The target is a response regulator from Eubacteriales, and the sequence used here may be only one domain of it.

Target sequence: MNILVIDNDPAELERLTACLQEKGADVKVTAFTDPLLAVKYGYNNPVDVVYAKTDMRGLGGEDVARLLRNIHPDIRIELQDT

Starting antibody, heavy-chain and light-chain variable domains: VH: EVQLVESGGGLVQPGGSLRLSCAASEFTFSSYHMSWVRQAPGKGLEWVSVITYLGVTHYADSVKGRFTISRDNSKNTLYLQMNSLRAEDTGVYYCARNEALGLEYWGQGTLVTVSS VL: DIQMTQSPSSLSASVGDRVTITCQASQDIYDILNWYQQKPGKAPKLLIFDGSTLQTGVPSRFSASGSGTDFTFTISSLQPEDIATYYCHQFWLMPQTFGQGTRLEIK

Structure prediction before any mutation:
């Protein structure tokens, strides 16, 4: 399972990344503080699930989701409000 | 070096059909998104269609419902099936390899002329 | 759909001149904008991607900047081989769109 994690706050990003990596042996987590770099990554790489906030500096999570669905039509989006 | 060679262009009457091919070599074709871009004589570039490496397709509104992009990864070939052709479809059709956000490599194009 | 508007539509300049071309998007496209050069009778060539990153082998006299809706492409010192039409291109949303082009000629 390929998981993309996006959070402008590096500390929160690290915490969520560690939490998600503990969920299973087949989990690959790729993390970005910059949502635009995350979208560019997802354009060329497998992504099954995205964890992102609705509001982020640069791109919001719904914009990220819309863009990545152009490549990954079945992608799951988990918005992390608050 | 990456090579993209278009073929299948020609003269066709309005309402007719053509199938364009783009033969790809010197790269792993199945790993890339592929696009068609056209250019009417003396005019600018117009994006036509893309097919992702996963086979997801997108079209310009001007061709949606009439054109079909497809790929055969076993033959390293991109296709554009053009139906219900109109005079405004006249132009040079380029295939291009997408890498990330850019059209990094282009073929030399094939001419499609739609005329009575 | 995102409309891309280039200015000017055509331009004449002398060798050694600084040339500036602008591209305006009808909505925010962040930095997801590319620049292409098309010489007469040839296929387009990617010069700049991601708003400002030069493609490998592109001379350093070419540069670009901007984000959001307003983008600038610059040739710092025009050379005779730079005669071409230049296009901006957005990949932010489908359908993708090009600007109408800027034809550059030498005086």
């Amino acid at each position: 399972m390929n998981i993309l994690v996006i959070d402008n706050d590096p500390a929160e990003l690290e915490r969520l990344t560690a939490c998600l990596q503990e969920k299973g042996a087949d989990v690959k987590v790729t993390a970005f503080t910059d949502p635009l770099l995350a979208v560019k990554y997802g354009y060329n790489n497998p992504v099954d699930v995205v964890y992102a906030k609705t509001d982020m500096r640069g791109l919001g999570g719904e914009d990220v989701a819309r863009l990545l669905r152009n490549i990954h039509p079945d992608i799951r989006i988990e918005l992390q409000d608050t | 070096e990456v090579q993209l060679v278009e073929s299948g262009g020609g003269l066709v009457q309005p309402g007719g059909s053509l199938r364009l091919s783009c033969a790809a070599s010197e790269f792993t074709f199945s790993s890339y998104h592929m696009s068609w871009v056209r250019q009417a004589p003396g005019k600018g570039l117009e994006w036509v269609s893309v097919i992702t490496y996963l086979g997801v397709t997108h079209y310009a509104d001007s061709v949606k419902g009439r054109f079909t992009i497809s790929r055969d990864n076993s033959k390293n070939t991109l296709y554009l099936q053009m139906n219900s052709l109109r005079a405004e479809d006249t132009g040079v059709y380029y295939c291009a390899r997408n890498e990330a956000l850019g059209l990094e490599y282009w073929g030399q194009g094939t001419l499609v002329t739609v005329s009575s | 759909d995102i409309q891309m508007t280039q200015s000017p539509s055509s331009l004449s300049a002398s060798v050694g001149d600084r040339v500036t071309i602008t591209c305006q998007a009808s909505q925010d496209i962040y930095d997801i904008l590319n620049w292409y050069q098309q010489k007469p009778g040839k296929a387009p060539k990617l010069l700049i991607f991601d708003g400002s990153t030069l493609q490998t082998g592109v001379p350093s006299r070419f540069s670009a900047s901007g984000s959001g809706t307003d983008f600038t492409f610059t040739i710092s010192s025009l050379q005779p081989e730079d005669i071409a039409t230049y296009y901006c291109h957005q990949f932010w949303l489908m359908p993708q769109t090009f600007g109408q082009g800027t034809r550059l000629e030498i005086k």

Everything here, structures and outcomes alike, is computed, and no binding has been measured in the laboratory. Residues are numbered sequentially along each chain as shown, not by an antibody numbering scheme.

The first design carries one substitution, light-chain Met94→Ile, in the third light-chain loop. In the starting antibody, which serves as the baseline, Met94 makes only slight contact with target Asn70. The design ranks far lower than the baseline, and the model no longer places the antibody on the target with confidence. Both side chains are hydrophobic and the original contact is slight, so the contacts do not explain so large a drop. The starting antibody remains the baseline.

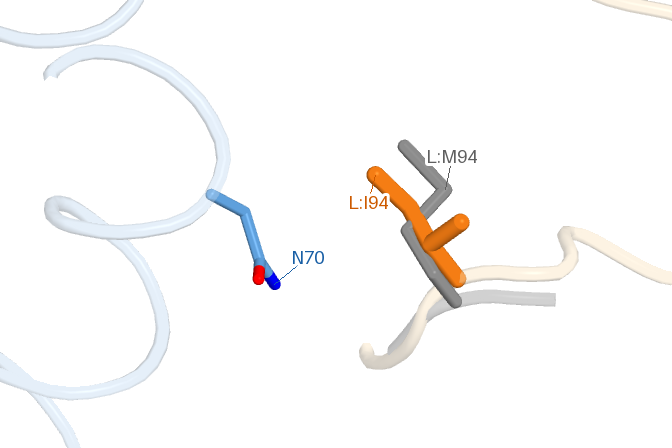
Light-chain Met94→Ile beside target Asn70, with the old side chain in gray, the new one in orange and the target residue in blue. Throughout, dashed lines are the polar contacts of just the one model drawn; the text goes by what most predictions agree on, which may be fewer bonds.

The next design changes a neighbor in the same loop, light-chain Trp92→Phe. Trp92 lies against target Leu59 and Leu67, a small greasy patch. The outcome is about level with the baseline. Phe92 still packs against Leu67 but no longer reaches Leu59. A plausible reading is that a smaller aromatic ring keeps enough of the hydrophobic contact to hold the predicted ranking. With no clear gain, Trp92 stays.

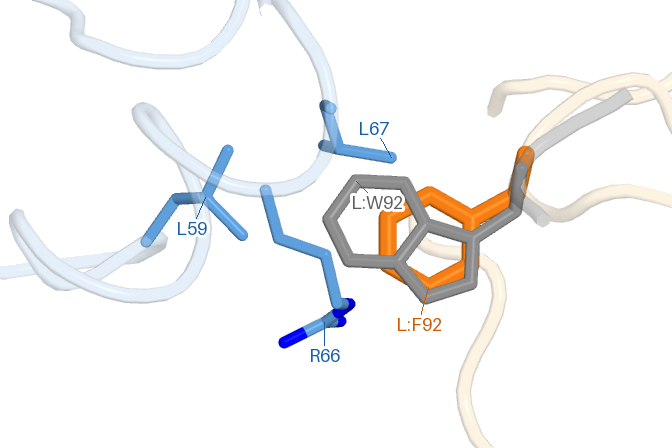
Light-chain Trp92→Phe, shown with target Leu59, Arg66 and Leu67.

Two substitutions now come together in that loop: light-chain Phe91→Gln and Leu93→Met. Phe91 packs against target Tyr43, while Leu93 has only a faint contact with target Leu67. The pair is a far poorer predicted binder, and neither new side chain has a trustworthy position at the interface. Replacing an aromatic ring with a polar amide beside Tyr43 may contribute, but the two changes are not separated, so neither can be blamed. The baseline is unchanged.

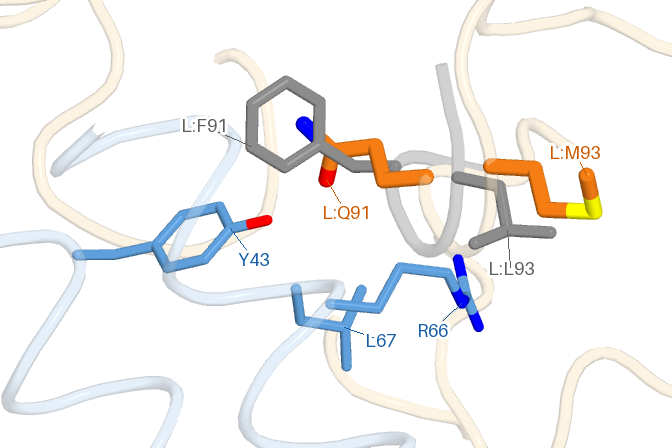
Light-chain Phe91→Gln and Leu93→Met, shown with target Tyr43, Arg66 and Leu67.

Attention moves to the first light-chain loop with Tyr30→Asp. Tyr30 rests against target Leu59. This design ranks far lower, without a reliable predicted complex. The likely reason is that a short, negatively charged side chain cannot replace an aromatic ring against a leucine. Tyr30 is kept.

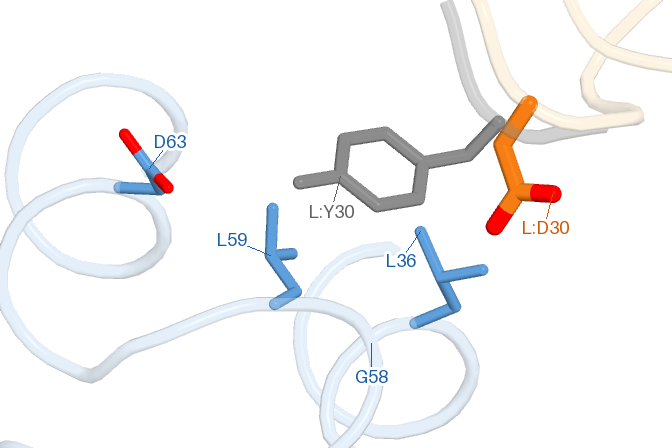
Light-chain Tyr30→Asp, shown with target Leu36, Gly58, Leu59 and Asp63.

The following design spans both chains: heavy-chain Tyr53→His and light-chain Phe91→Glu. Heavy-chain Tyr53, in the second heavy-chain loop, lightly brushes target Tyr43, Asn45, Pro46, Ile71 and His72; light-chain Phe91 packs against Tyr43. Together they give a far poorer predicted binder, again with no dependable placement. Glutamate puts a charge where an aromatic ring met Tyr43, which may hurt, though the histidine change could also matter. Both original residues stay in the baseline.

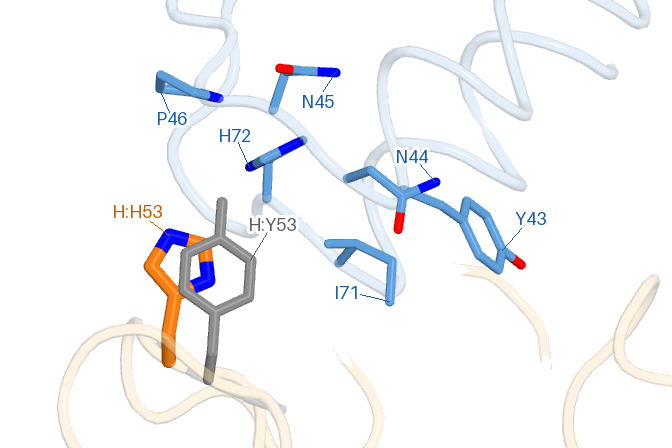
Heavy-chain Tyr53→His, shown with target Tyr43, Asn44, Asn45, Pro46, Ile71 and His72.

Next comes light-chain Asp31→Phe, in the first light-chain loop. In the baseline, Asp31 forms a salt bridge with target Lys40. The design ranks far lower, and its predicted pose cannot be trusted. Phenylalanine cannot pair with the lysine's charge, but whether that loss alone accounts for the fall is unclear. The aspartate remains.

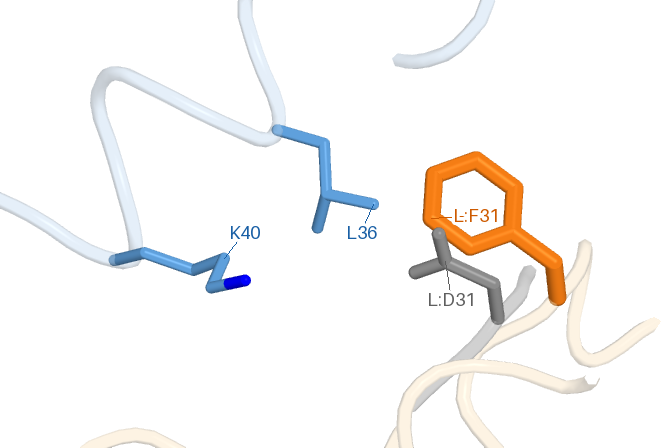
Light-chain Asp31→Phe, shown with target Leu36 and Lys40.

Light-chain Leu93→Asn is then tried alone. Leu93 still has just its faint contact with target Leu67. This time the design ranks higher than the baseline. Asn93 makes a hydrogen bond to target Arg66. Nearby, light-chain Trp92 now packs on target Asp63 and Arg66, and heavy-chain His33 gains packing on target Tyr43. The probable benefit is chemical match: a polar amide suits a charged arginine better than a leucine does. Asn93 is carried forward, and this design becomes the baseline.

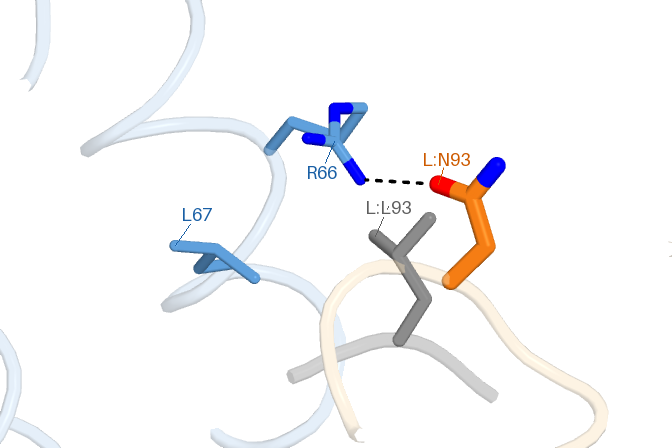
Light-chain Leu93→Asn, shown with target Arg66 and Leu67.

On this new baseline, light-chain Tyr30→Leu and Ile32→Arg are combined. Tyr30 packs on target Gly58 and Leu59, and Ile32 packs on target Leu36. The double design is a far poorer predicted binder, with no confident arrangement at the interface. Placing a positive charge where isoleucine met a leucine is a likely liability, but the loss of the tyrosine ring is not tested separately. Neither change is retained.

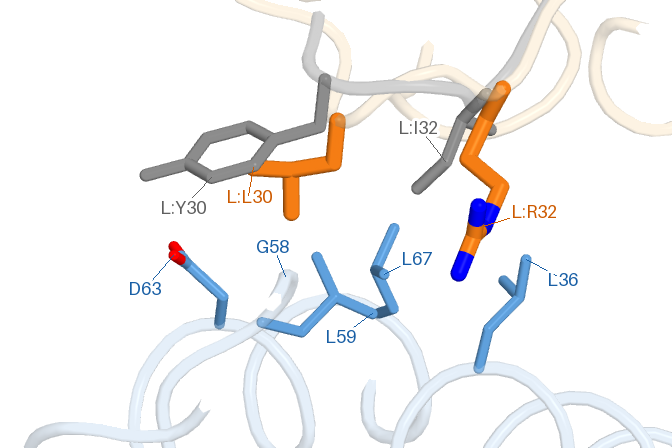
Light-chain Tyr30→Leu and Ile32→Arg, laid onto the earlier design's pose, with target Leu36, Gly58, Leu59, Asp63 and Leu67.

Two heavy-chain positions follow: His33→Tyr in the first loop and Val56→Ile in the second. His33 uses its side chain to hydrogen-bond to the backbone of target Tyr43, and it packs on Tyr43 and Ile71. Val56 packs on target Pro73. The result ranks far lower, and the predicted complex is not dependable. The larger tyrosine may not fit where histidine did, but the pairing prevents a firm assignment. The baseline keeps His33 and Val56.

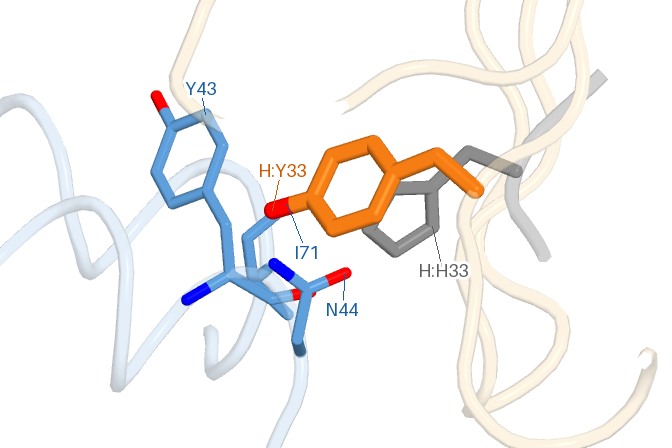
Heavy-chain His33→Tyr, shown with target Tyr43, Asn44 and Ile71.

Light-chain position 31 returns with Asp31→Leu. In the current baseline, Asp31 no longer has a steady target contact; the salt bridge to Lys40 seen in the starting antibody is absent. The design ranks far higher. Leu31 itself only grazes target Leu36, while light-chain Ile32 gains packing on target Leu67 and Trp92 loses its packing there. Exchanging a charge for a hydrophobic side chain near Leu36 may help, but such small contact changes do not fully explain so large a gain. Leu31 joins Asn93 in the new baseline.

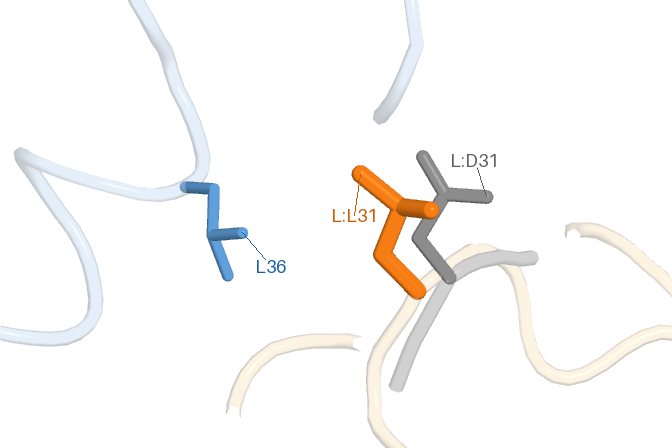
Light-chain Asp31→Leu, shown with target Leu36.

Light-chain Trp92→Phe is now tested in this background. Here Trp92 packs on target Leu59, Asp63 and Arg66, and its backbone hydrogen-bonds to Arg66. The design comes out essentially even with the baseline. Phe92 preserves the packing on Asp63 and Arg66 and the backbone hydrogen bond, but gives up Leu59; Ile32 also loses Leu67. The retained contacts plausibly offset the smaller ring. Trp92 remains in place.

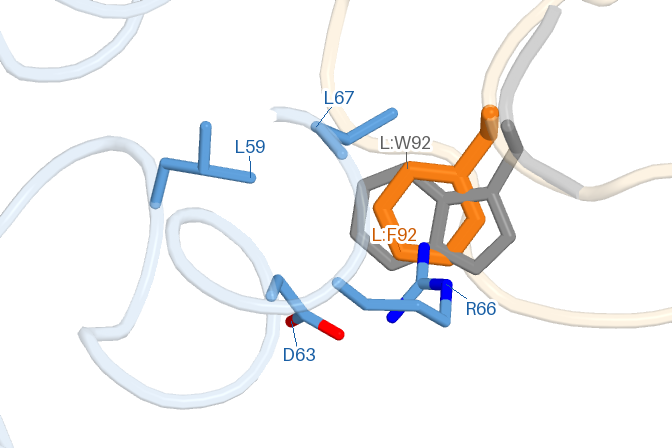
Light-chain Trp92→Phe in the updated background, shown with target Leu59, Asp63, Arg66 and Leu67.

The same Trp92→Phe is then joined by heavy-chain His58→Tyr. His58, in the second heavy-chain loop, hydrogen-bonds through its side chain to the backbone of target Asn70 and packs on that residue; Trp92 has the contacts just described. Together they make a poorer predicted binder. Tyr58 keeps both of His58's interactions, and Phe92 again loses only Leu59. Light-chain Tyr30 gains a hydrogen bond to target Asp63, but Ile32 loses Leu67 and Met94 loses Asn70. The pair alone cannot show which substitution is responsible, and the baseline stands.

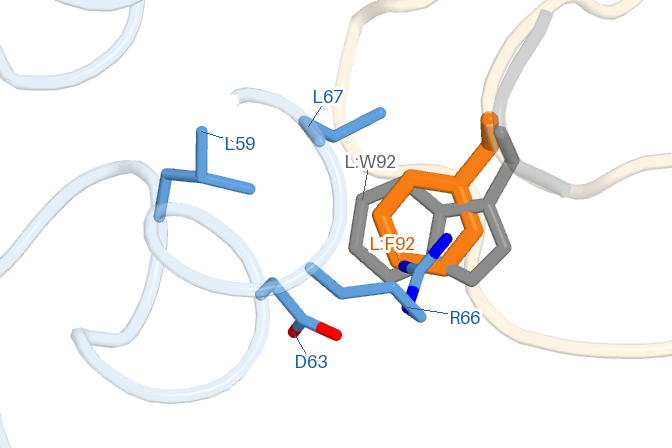
Light-chain Trp92→Phe from the paired design, shown with target Leu59, Asp63, Arg66 and Leu67.

Heavy-chain His58→Tyr is next examined by itself, starting from the same contacts with Asn70. It ranks lower than the baseline. Tyr58 still makes the hydrogen bond and the packing, while light-chain Met94 loses its packing on Asn70. The bulkier tyrosine may disturb its surroundings, though the contacts give only a weak explanation. The isolated change shows that tyrosine here is unfavorable in the prediction even with Trp92 present. His58 stays.

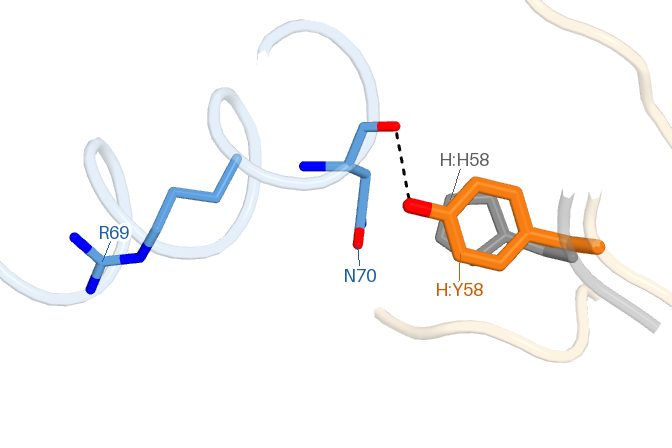
Heavy-chain His58→Tyr, shown with target Arg69 and Asn70.

The third light-chain loop is revisited with Met94→Ile and Gln96→Thr together. In this baseline Met94 packs on target Asn70, whereas Gln96 has no steady target contact. The design ranks higher. Ile94 maintains the packing on Asn70, and Thr96 is as free of steady contact as Gln96 was. Heavy-chain His58 loses its packing on Asn70, and light-chain Ile32 loses Leu67. The listed contacts therefore do not explain the gain, and the two changes cannot be credited separately. Both are carried forward into the new baseline.

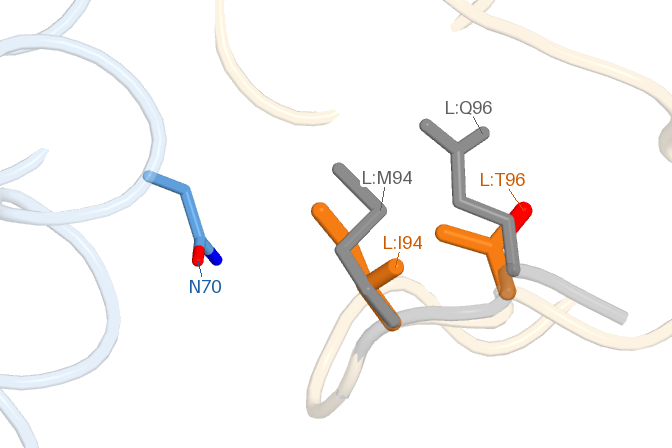
Light-chain Met94→Ile and Gln96→Thr, shown with target Asn70.

With those changes in place, light-chain Trp92→Phe is tried again. Trp92 packs on target Leu59, Asp63 and Arg66, with its backbone hydrogen bond to Arg66. The predicted ranking barely moves. Phe92 keeps everything except the Leu59 contact, and Ile32 gains packing on Leu59, which may compensate. The tryptophan is retained.

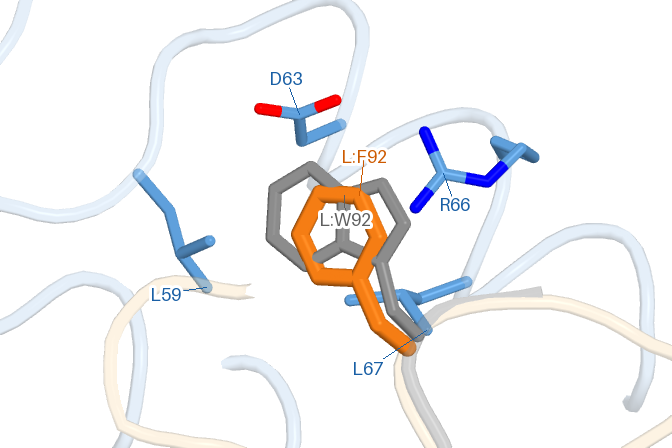
Light-chain Trp92→Phe alongside Ile94 and Thr96, shown with target Leu59, Asp63, Arg66 and Leu67.

Light-chain Tyr30→Arg puts a positive charge in the first light-chain loop. Tyr30 packs on target Leu36, Gly58 and Leu59. The design is a poorer predicted binder than the baseline. Arg30 forms a salt bridge with target Asp63 and still packs on Leu59, but loses Leu36 and Gly58. Elsewhere, Ile32 loses Leu36 and Trp92 loses Leu59, despite new packing by heavy-chain Ala100 on Tyr43, heavy-chain Leu101 on Val39 and light-chain Leu31 on Leu59. The new charge pair apparently does not repay the lost hydrophobic contact. Tyr30 is kept.

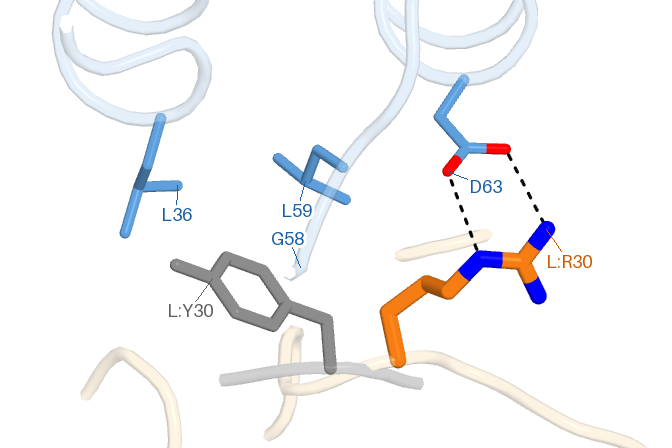
Light-chain Tyr30→Arg, shown with target Leu36, Gly58, Leu59 and Asp63.

The overall best design therefore combines four light-chain substitutions, Asp31→Leu, Leu93→Asn, Met94→Ile and Gln96→Thr, and is predicted to be a far better binder than the starting antibody.

Final antibody, heavy-chain and light-chain variable domains: VH: EVQLVESGGGLVQPGGSLRLSCAASEFTFSSYHMSWVRQAPGKGLEWVSVITYLGVTHYADSVKGRFTISRDNSKNTLYLQMNSLRAEDTGVYYCARNEALGLEYWGQGTLVTVSS VL: DIQMTQSPSSLSASVGDRVTITCQASQDIYLILNWYQQKPGKAPKLLIFDGSTLQTGVPSRFSASGSGTDFTFTISSLQPEDIATYYCHQFWNIPTTFGQGTRLEIK

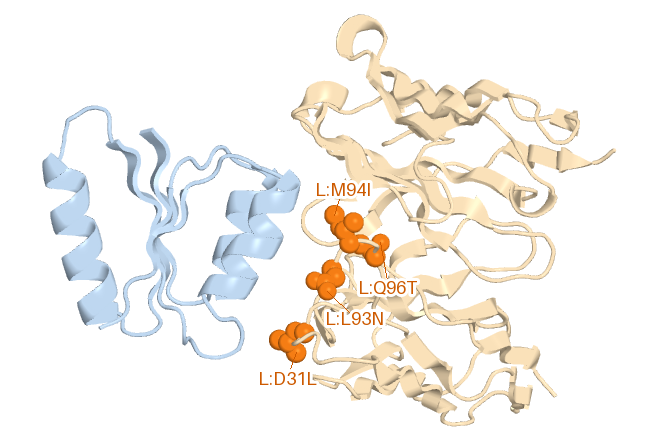
The final complex, with the target in pale blue, the antibody in pale orange and the side chains that differ from the start as orange spheres.

For this target, the predictions favor a light chain that matches greasy and charged surfaces separately. Around target Leu36, Gly58 and Leu59, position 30 favors tyrosine: aspartate and arginine each fare worse alone. Isoleucine at 32 supports the same patch, and arginine there is suspect, though tested only in a pair. Leucine at 31 is strongly favored after Asn93 is present; phenylalanine fails in the earlier background, so hydrophobicity alone is not a sufficient rule.

Near target Arg66, position 93 favors a polar asparagine, while position 92 needs an aromatic side chain but tolerates either tryptophan or phenylalanine. Phe91 is best left facing Tyr43, with the caution that its polar and charged replacements were never tested alone. Beside Asn70, isoleucine at 94 depends on context: it fails in the starting antibody but succeeds later alongside Thr96.

On the heavy chain, the predictions favor keeping His58, which reaches the backbone of Asn70, over tyrosine. His33 and Val56, which meet Tyr43, Ile71 and Pro73, also merit keeping, although their replacements were tried only together. The broad caution is to avoid putting charge against the leucine patch, and to avoid assuming that a new salt bridge, or a preserved contact, guarantees a better design.